Q: A glutamate sits among largely nonpolar neighbours at this site on beta-hydroxyacyl-ACP dehydratase from Bacillaceae. What does such a surface ask of a 94-residue minibinder?

The target sequence is: MIDIQSVLPHRYPFLLIDQVVCKEELTYAKGIKLVSRGDWFMNRNEENPKMPEVLILEAIGQLGAFVLPEKEKSLGLLSGVRNVRFFHSVHPGDQLDLEFEIIKLRSQAFKGRGTASVNGLKVAEVEEITVSYLRS

The starting binder is: GMTVDEFNKLELTAEEREKMRKELLKRAKEIAKKYPKDSDAARGANALIWELEKVYAPIAKELEEKGDPLVETLKALLYLIKEILKLVEEAGNQ

Co-folded model of the target and the binder:
């Protein structure tokens, strides 16, 4: 099992990836977020609250950090997006399946595309996402 | 609120991005003090302080020194931090 906290500096409440399912360096990563009514971002006054769309986007960006080689110590951060679309709401009890695929690699950033799905149904996509990083 | 795509169409100068970073940092520090240290709101605010000071600022400085046009993409991060900070404060009020 990949140690997410050894790669991402994010901690509760911002760590939005529960598991990295698989990855291939400089190519892609797949992960999951188990969406819970107890998540800090859920509106307790609603019977069926939804995961805020901005956090779905943040989760996709966080997954992008796992495409970098593990031997490079880096702080990866979403720094740009283009053509973000949200198709369906995400609710407690959903498993959010996340995918990130590299399109272009640069010296201090990479561009990729990402999706989020629930039960095989796409709920969000980002046509181009930029992840910027510092090299140690 | 404004969508990420709508925000990305805005053109911001380096000075405007730095002003926004400083304003977000000030607000995050206020939230961190307002709520108990071990609350989700204070923890979230401190995480955003860390991102604004230790991740955003060094990346922006390096890209600006190189004249790298990627520096303009950093406005998306500021937008995300702004929206997440709203969620953090709302969680603290619940």
């Amino acid at each position: 099992m990949i140690d997410i906290q050894s790669v991402l500096p994010h901690r509760y409440p911002f760590l939005l990836i529960d598991q990295v399912v698989c990855k291939e360096e400089l190519t892609y990563a797949k992960g999951i977020k188990l969406v819970s009514r107890g998540d800090w971002f859920m509106n307790r006054n609603e019977e069926n609250p939804k995961m805020p769309e901005v956090l779905i986007l943040e989760a996709i960006g966080q997954l992008g950090a796992f495409v970098l080689p593990e031997k490079e110590k880096s702080l990866g951060l979403l720094s740009g997006v283009r053509n973000v679309r949200f198709f369906h709401s995400v609710h407690p009890g959903d498993q959010l399946d996340l995918e990130f695929e590299i399109i272009k690699l640069r010296s201090q950033a990479f561009k990729g595309r990402g999706t989020a799905s629930v039960n095989g149904l796409k709920v969000a996509e980002v046509e181009e996402i930029t992840v910027s990083y510092l090299r140690s | 609120g404004m969508t990420v795509d709508e925000f990305n169409k805005l053109e911001l100068t380096a000075e405007e991005r730095e002003k926004m970073r400083k304003e977000l940092l000030k607000r995050a520090k206020e939230i961190a003090k307002k709520y108990p240290k071990d609350s989700d709101a204070a923890r979230g605010a401190n995480a955003l302080i860390w991102e604004l000071e230790k991740v955003y600022a060094p990346i922006a400085k390096e890209l600006e020194e190189k004249g790298d046009p990627l520096v303009e993409t950093l406005k998306a991060l500021l937008y995300l931090i702004k929206e997440i900070l709203k969620l953090v404060e709302e969680a603290g009020n619940q």

A: That residue is target Glu58, and the site also includes Phe14, Trp40, Leu55 and a strand carrying Leu77. The binder covers it mainly with helices 3 and 4, with further contacts from helix 1. None of these binders has been made or tested, so every structure and binding effect here is a prediction. Each variant is built on the best design so far and compared with it.

Q: Suppose p.Leu77Ala is introduced into the binder. What happens to its binding?

A: It is predicted to improve. Binder position 77, in helix 4, rests against the target's own Leu77 as either leucine or alanine. With alanine there, binder Tyr56 also reaches that target leucine, so the smaller side chain may leave room for closer packing. This becomes the best design so far.

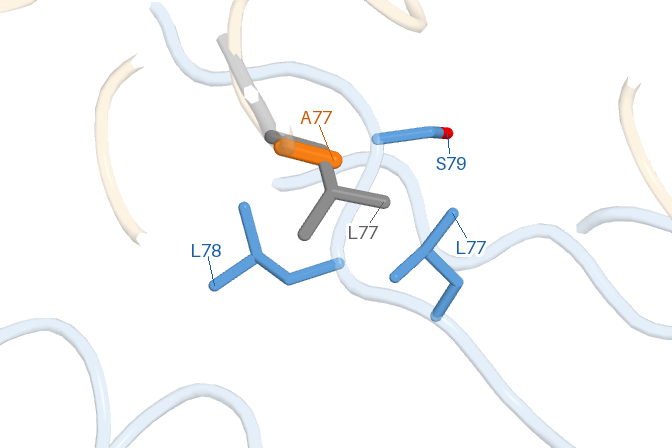
Binder p.Leu77Ala, with the old side chain in gray, the new one in orange, and target Leu77, Leu78 and Ser79 in blue. These views use one predicted model apiece and draw its polar contacts as dashes; the text counts only contacts that most of the models share.

Q: Is p.Lys54Met, in helix 3, favourable or unfavourable for binding?

A: Neither; it looks neutral in the predictions. The lysine only grazes target Leu75, and methionine only grazes Leu75 and Leu134. The position seems too peripheral for a nonpolar side chain to bury much surface. Lysine stays.

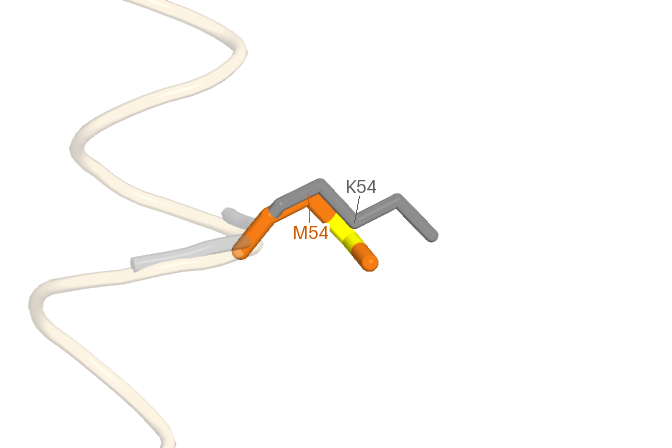
Binder p.Lys54Met, with no target residue near enough to be drawn.

Q: How would you characterise the impact of p.Leu74Asn on the bound state?

A: The modelled bound state is about as stable as before. This helix 4 leucine lightly brushes target Leu77 and Ser79. With asparagine, a hydrogen bond to Ser79 appears, and binder Val4 meets target Val84. That bond joins the two backbones, so it does not use asparagine's side chain. Leucine is kept.

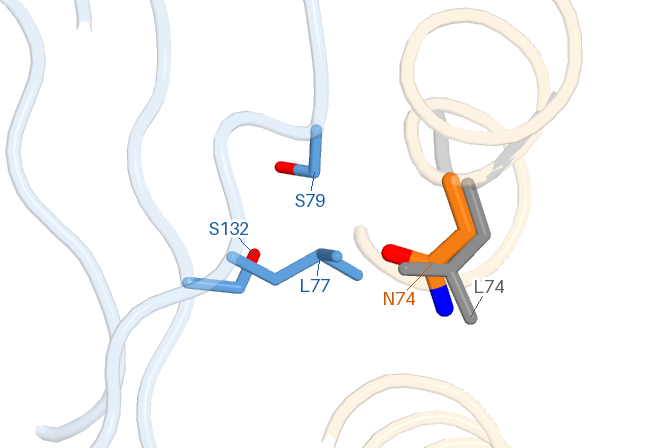
Binder p.Leu74Asn beside target Leu77, Ser79 and Ser132.

Q: How is the thermodynamic favourability of binding affected by p.Ala77Leu together with p.Leu87Ala?

A: It is predicted to fall sharply. Before these helix 4 replacements, binder Ala77 contacts target Leu77, while binder Leu87 nestles among target Trp40, Pro52 and Leu55. Afterwards the binder cannot be placed reliably, so its contacts are unknown. The starting design accommodates leucine at 77, which suggests that losing the packing at 87 matters, although both changes may contribute. Neither is kept.

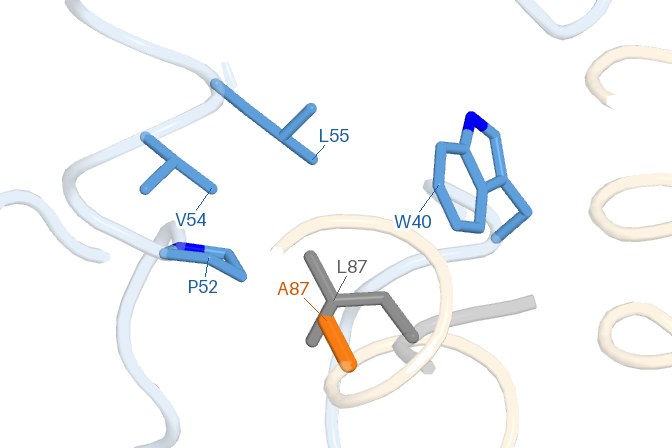
Binder p.Leu87Ala with target Trp40, Pro52, Val54 and Leu55.

Q: Does p.Leu70Thr hurt binding?

A: No, predicted binding is essentially unchanged. In the best design so far, this helix 4 leucine skims target Arg106, Ala109 and Thr130, whereas threonine makes no lasting contact. Binder Thr73 loses its hydrogen bond and packing with target Ser79, and binder Lys66 approaches the similarly charged target Arg135, but the backbone of binder Gln94 gains a hydrogen bond to target Arg44. These shifts appear minor or offsetting, and leucine stays.

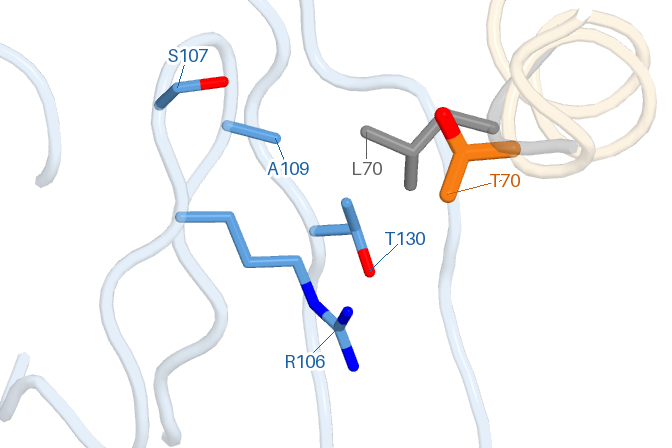
Binder p.Leu70Thr near target Arg106, Ser107, Ala109 and Thr130.

Q: Explain what p.Ala77Ile does to binding.

A: It impairs predicted binding. Isoleucine keeps alanine's contact with target Leu77 and adds Leu78, while binder Val4 picks up target Val84. Extra contacts need not mean a better fit. Both isoleucine and leucine fare worse than alanine, suggesting that bulk here hinders the seating of helix 4 against the strand. Alanine is retained.

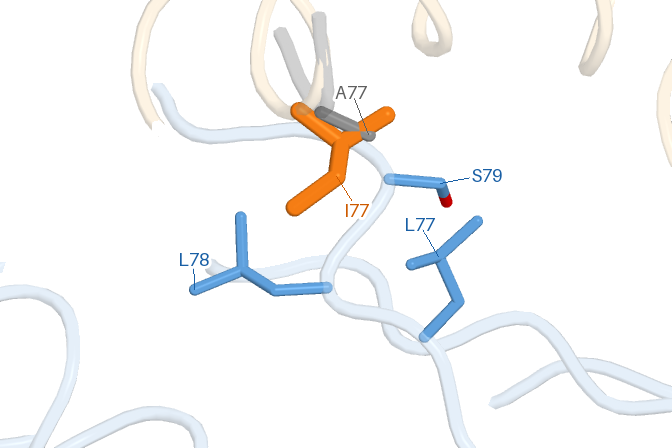
Binder p.Ala77Ile against target Leu77, Leu78 and Ser79.

Q: Suppose p.Lys66Glu goes into helix 3. What happens to binding?

A: Little change is expected. Lysine forms a hydrogen bond with target Gln108, which glutamate hardly reaches. Such a bond may be worth little when water can serve as an alternative partner. The replacement is not carried forward.

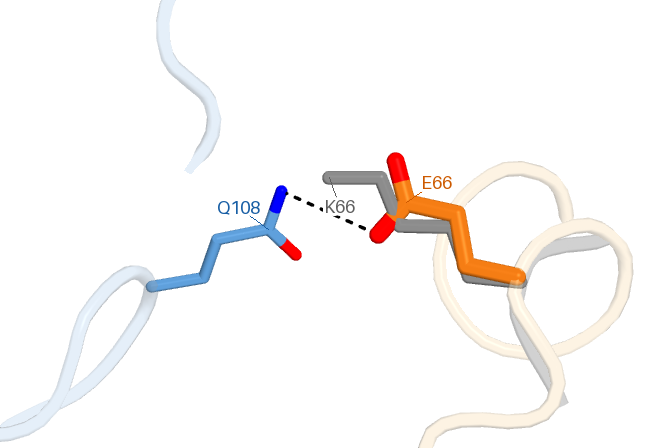
Binder p.Lys66Glu beside target Gln108.

Q: State whether p.Leu80Glu is favourable or unfavourable for binding.

A: Strongly unfavourable, by prediction. This helix 4 leucine lies against target Leu57 and Leu78, while glutamate puts a negative charge near target Glu58. Binder Ile84 trades its contact with Glu58 for target Val54, and binder Val4 and Asn8 lose their hold on target Val81. Charge repulsion and the cost of stripping water from a carboxylate probably compound the lost nonpolar packing. Leucine stays.

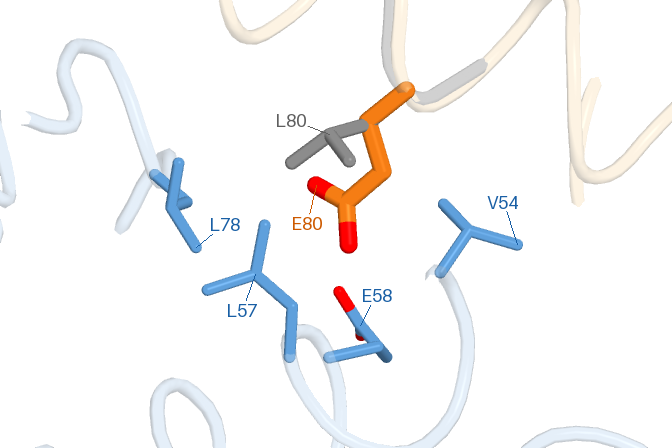
Binder p.Leu80Glu among target Val54, Leu57, Glu58 and Leu78.

Q: How would you characterise the impact of p.Asp5Asn with p.Asp40Val on the bound state?

A: The modelled bound state is stabilised. In helix 1, binder Asp5 hydrogen-bonds to the backbone of target Asn83 and Val84; asparagine keeps the Val84 bond and also packs against that residue. In helix 3, binder Asp40 hydrogen-bonds to target Tyr12 and contacts Tyr12 and Trp40; valine gives up the bond and lies against Pro13 and Trp40. Binder Val4 also gains target Val84, while binder Thr73 loses its packing with target Ser79.

Uncharged side chains may suit these largely nonpolar patches better, but neither replacement can be credited alone. Both join Ala77 in the best design so far.

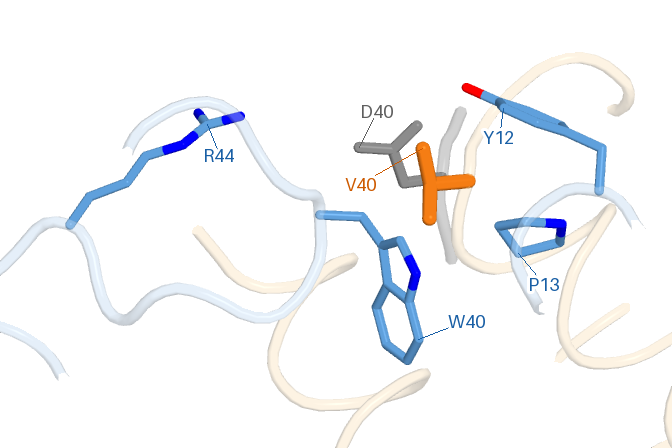
Binder p.Asp40Val with target Tyr12, Pro13, Trp40 and Arg44.

Q: How is the thermodynamic favourability of binding affected by p.Val4Ile plus p.Val88Leu?

A: It is computed to be about the same. Binder position 4, in helix 1, contacts target Val81 and Val84 with either side chain. In helix 4, binder Val88 touches target Phe14 and Trp40, while leucine retains only Trp40. The added bulk finds no new partner, and both valines remain.

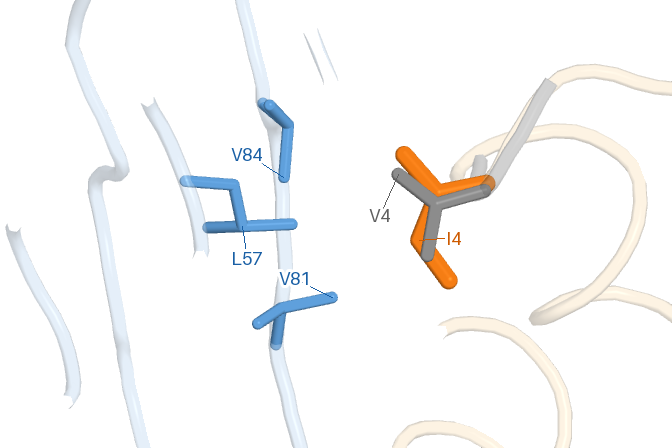
Binder p.Val4Ile near target Leu57, Val81 and Val84.

Q: Does combining p.Arg43Glu and p.Ile84Ala hurt binding?

A: No, binding is expected to stay much as it is. Binder position 43, in helix 3, leans on target Tyr12 with either charge. In helix 4, binder Ile84 contacts target Phe14, Leu55 and Glu58, whereas alanine reaches only Phe14. Binder Ala91 gains contact with target Trp40, which might compensate, or isoleucine's extra reach may simply add little. The pair is set aside.

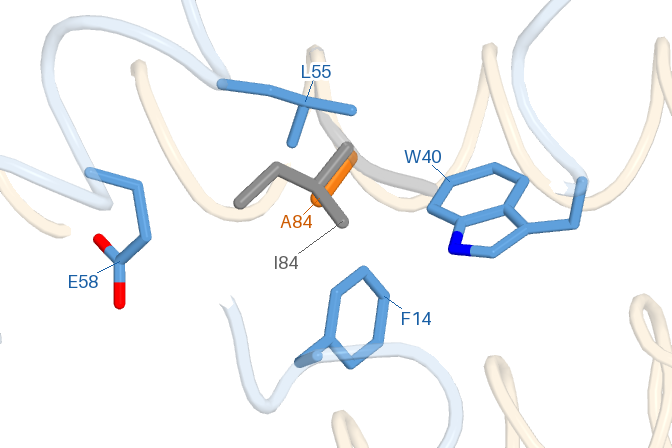
Binder p.Ile84Ala with target Phe14, Trp40, Leu55 and Glu58.

Q: Explain what p.Tyr56Phe does to binding.

A: It leaves predicted binding essentially unchanged. Either ring at this helix 3 position rests on target Leu77, so the hydroxyl seems dispensable. Tyrosine is kept.

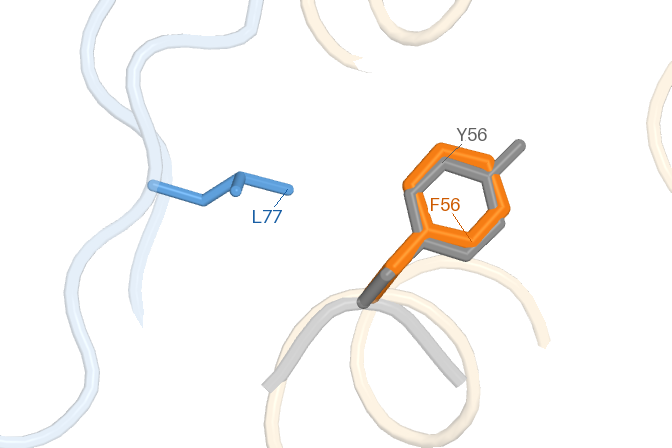
Binder p.Tyr56Phe against target Leu77.

Q: Suppose p.Glu51Lys and p.Val55Ile are both introduced into helix 3. What happens to binding?

A: Probably little change at all, according to the predictions. Binder Glu51 contacts target Leu77; lysine does too, and adds a salt bridge to target Glu58. Binder position 55 keeps target Leu75 and Leu77, and binder Trp50 gains target Pro9. The contacts do not explain why these additions bring no clear benefit. Neither replacement is adopted.

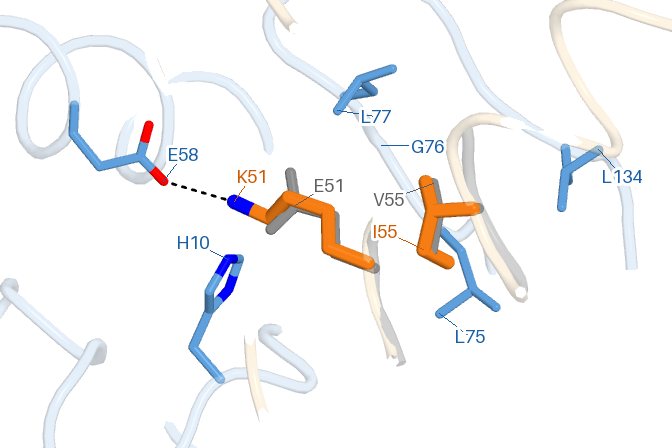
Binder p.Glu51Lys and p.Val55Ile with target His10, Glu58, Leu75, Gly76, Leu77 and Leu134.

Q: Is p.Lys66Gln favourable or unfavourable for binding?

A: Neither; the computed effect is neutral. Lysine's hydrogen bond to target Gln108 gives way to a glancing contact. Positive, negative and uncharged side chains all fare similarly here, suggesting that neither the bond nor the charge matters much. Lysine remains.

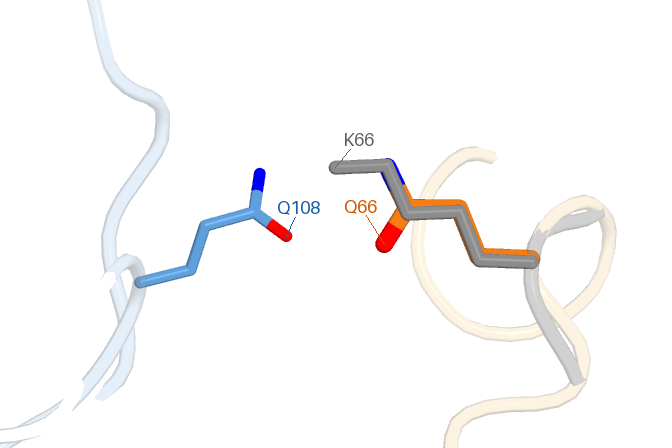
Binder p.Lys66Gln beside target Gln108.

Q: How would you characterise the impact of p.Thr73Ser on the bound state?

A: The modelled bound state is practically unaltered. At this helix 4 position, threonine and serine both make only faint contact with target Ser79, Gly80 and Thr130. The methyl group that distinguishes them appears to do little, and threonine stays.

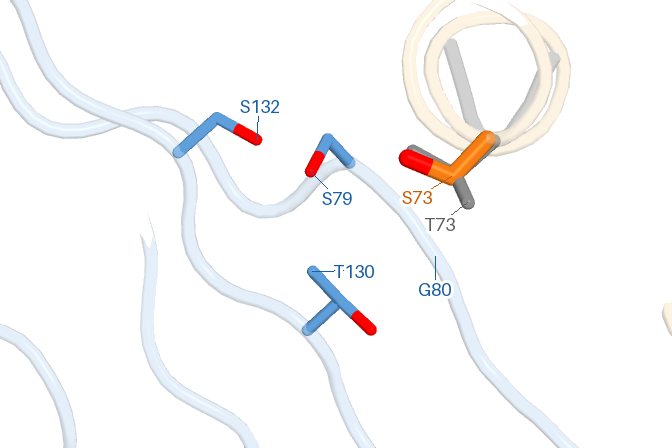
Binder p.Thr73Ser near target Ser79, Gly80, Thr130 and Ser132.

Q: How is the thermodynamic favourability of binding affected by p.Ile84Arg?

A: It is predicted to go up. Arginine preserves isoleucine's packing with target Phe14, Leu55 and Glu58 and adds a salt bridge to Glu58. Elsewhere, binder Trp50 meets target Pro9, binder Ala91 meets target Trp40, and binder Asp68 forms a salt bridge with target Arg106. Arginine probably suits this mixed patch because its hydrocarbon stem can pack while its tip pairs with the acid. This becomes the best design so far.

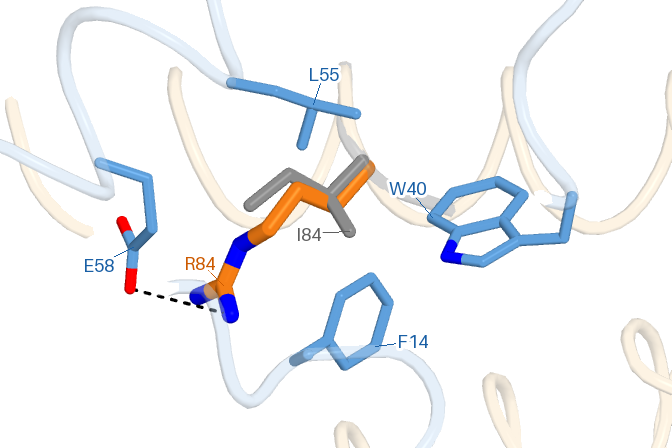
Binder p.Ile84Arg with target Phe14, Trp40, Leu55 and Glu58.

Q: Which design comes out best overall?

A: The one carrying p.Leu77Ala, p.Asp5Asn, p.Asp40Val and p.Ile84Arg. It is predicted to bind far better than the start, and its interface is modelled with confidence.

Its sequence is: GMTVNEFNKLELTAEEREKMRKELLKRAKEIAKKYPKDSVAARGANALIWELEKVYAPIAKELEEKGDPLVETLKAALYLIKERLKLVEEAGNQ

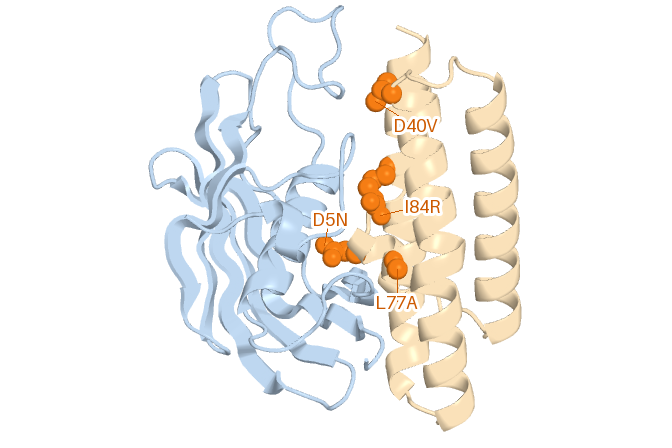
The whole final complex, with the target in pale blue, the binder in pale orange and side chains that differ from the start as orange spheres.

Q: What does this target want from a binder?

A: The predictions favour an interface centred on helix 4: a small side chain at binder position 77 against the target strand, leucine at 80 and probably at 87 for the nonpolar patches, and arginine at 84 to pair with target Glu58. They also favour asparagine at binder position 5 and valine at 40, taken together. Helix 3 supplies nonpolar cover around target Leu77, while the replacements at binder positions 54, 66, 70, 73 and 74 make little difference.

They argue against bulk at binder position 77, a negative charge at 80 and, less certainly, trimming 87. Nor do they reward every added contact: the variant that reaches target Glu58 from binder position 51 gains nothing clear, so where a salt bridge comes from seems to matter too.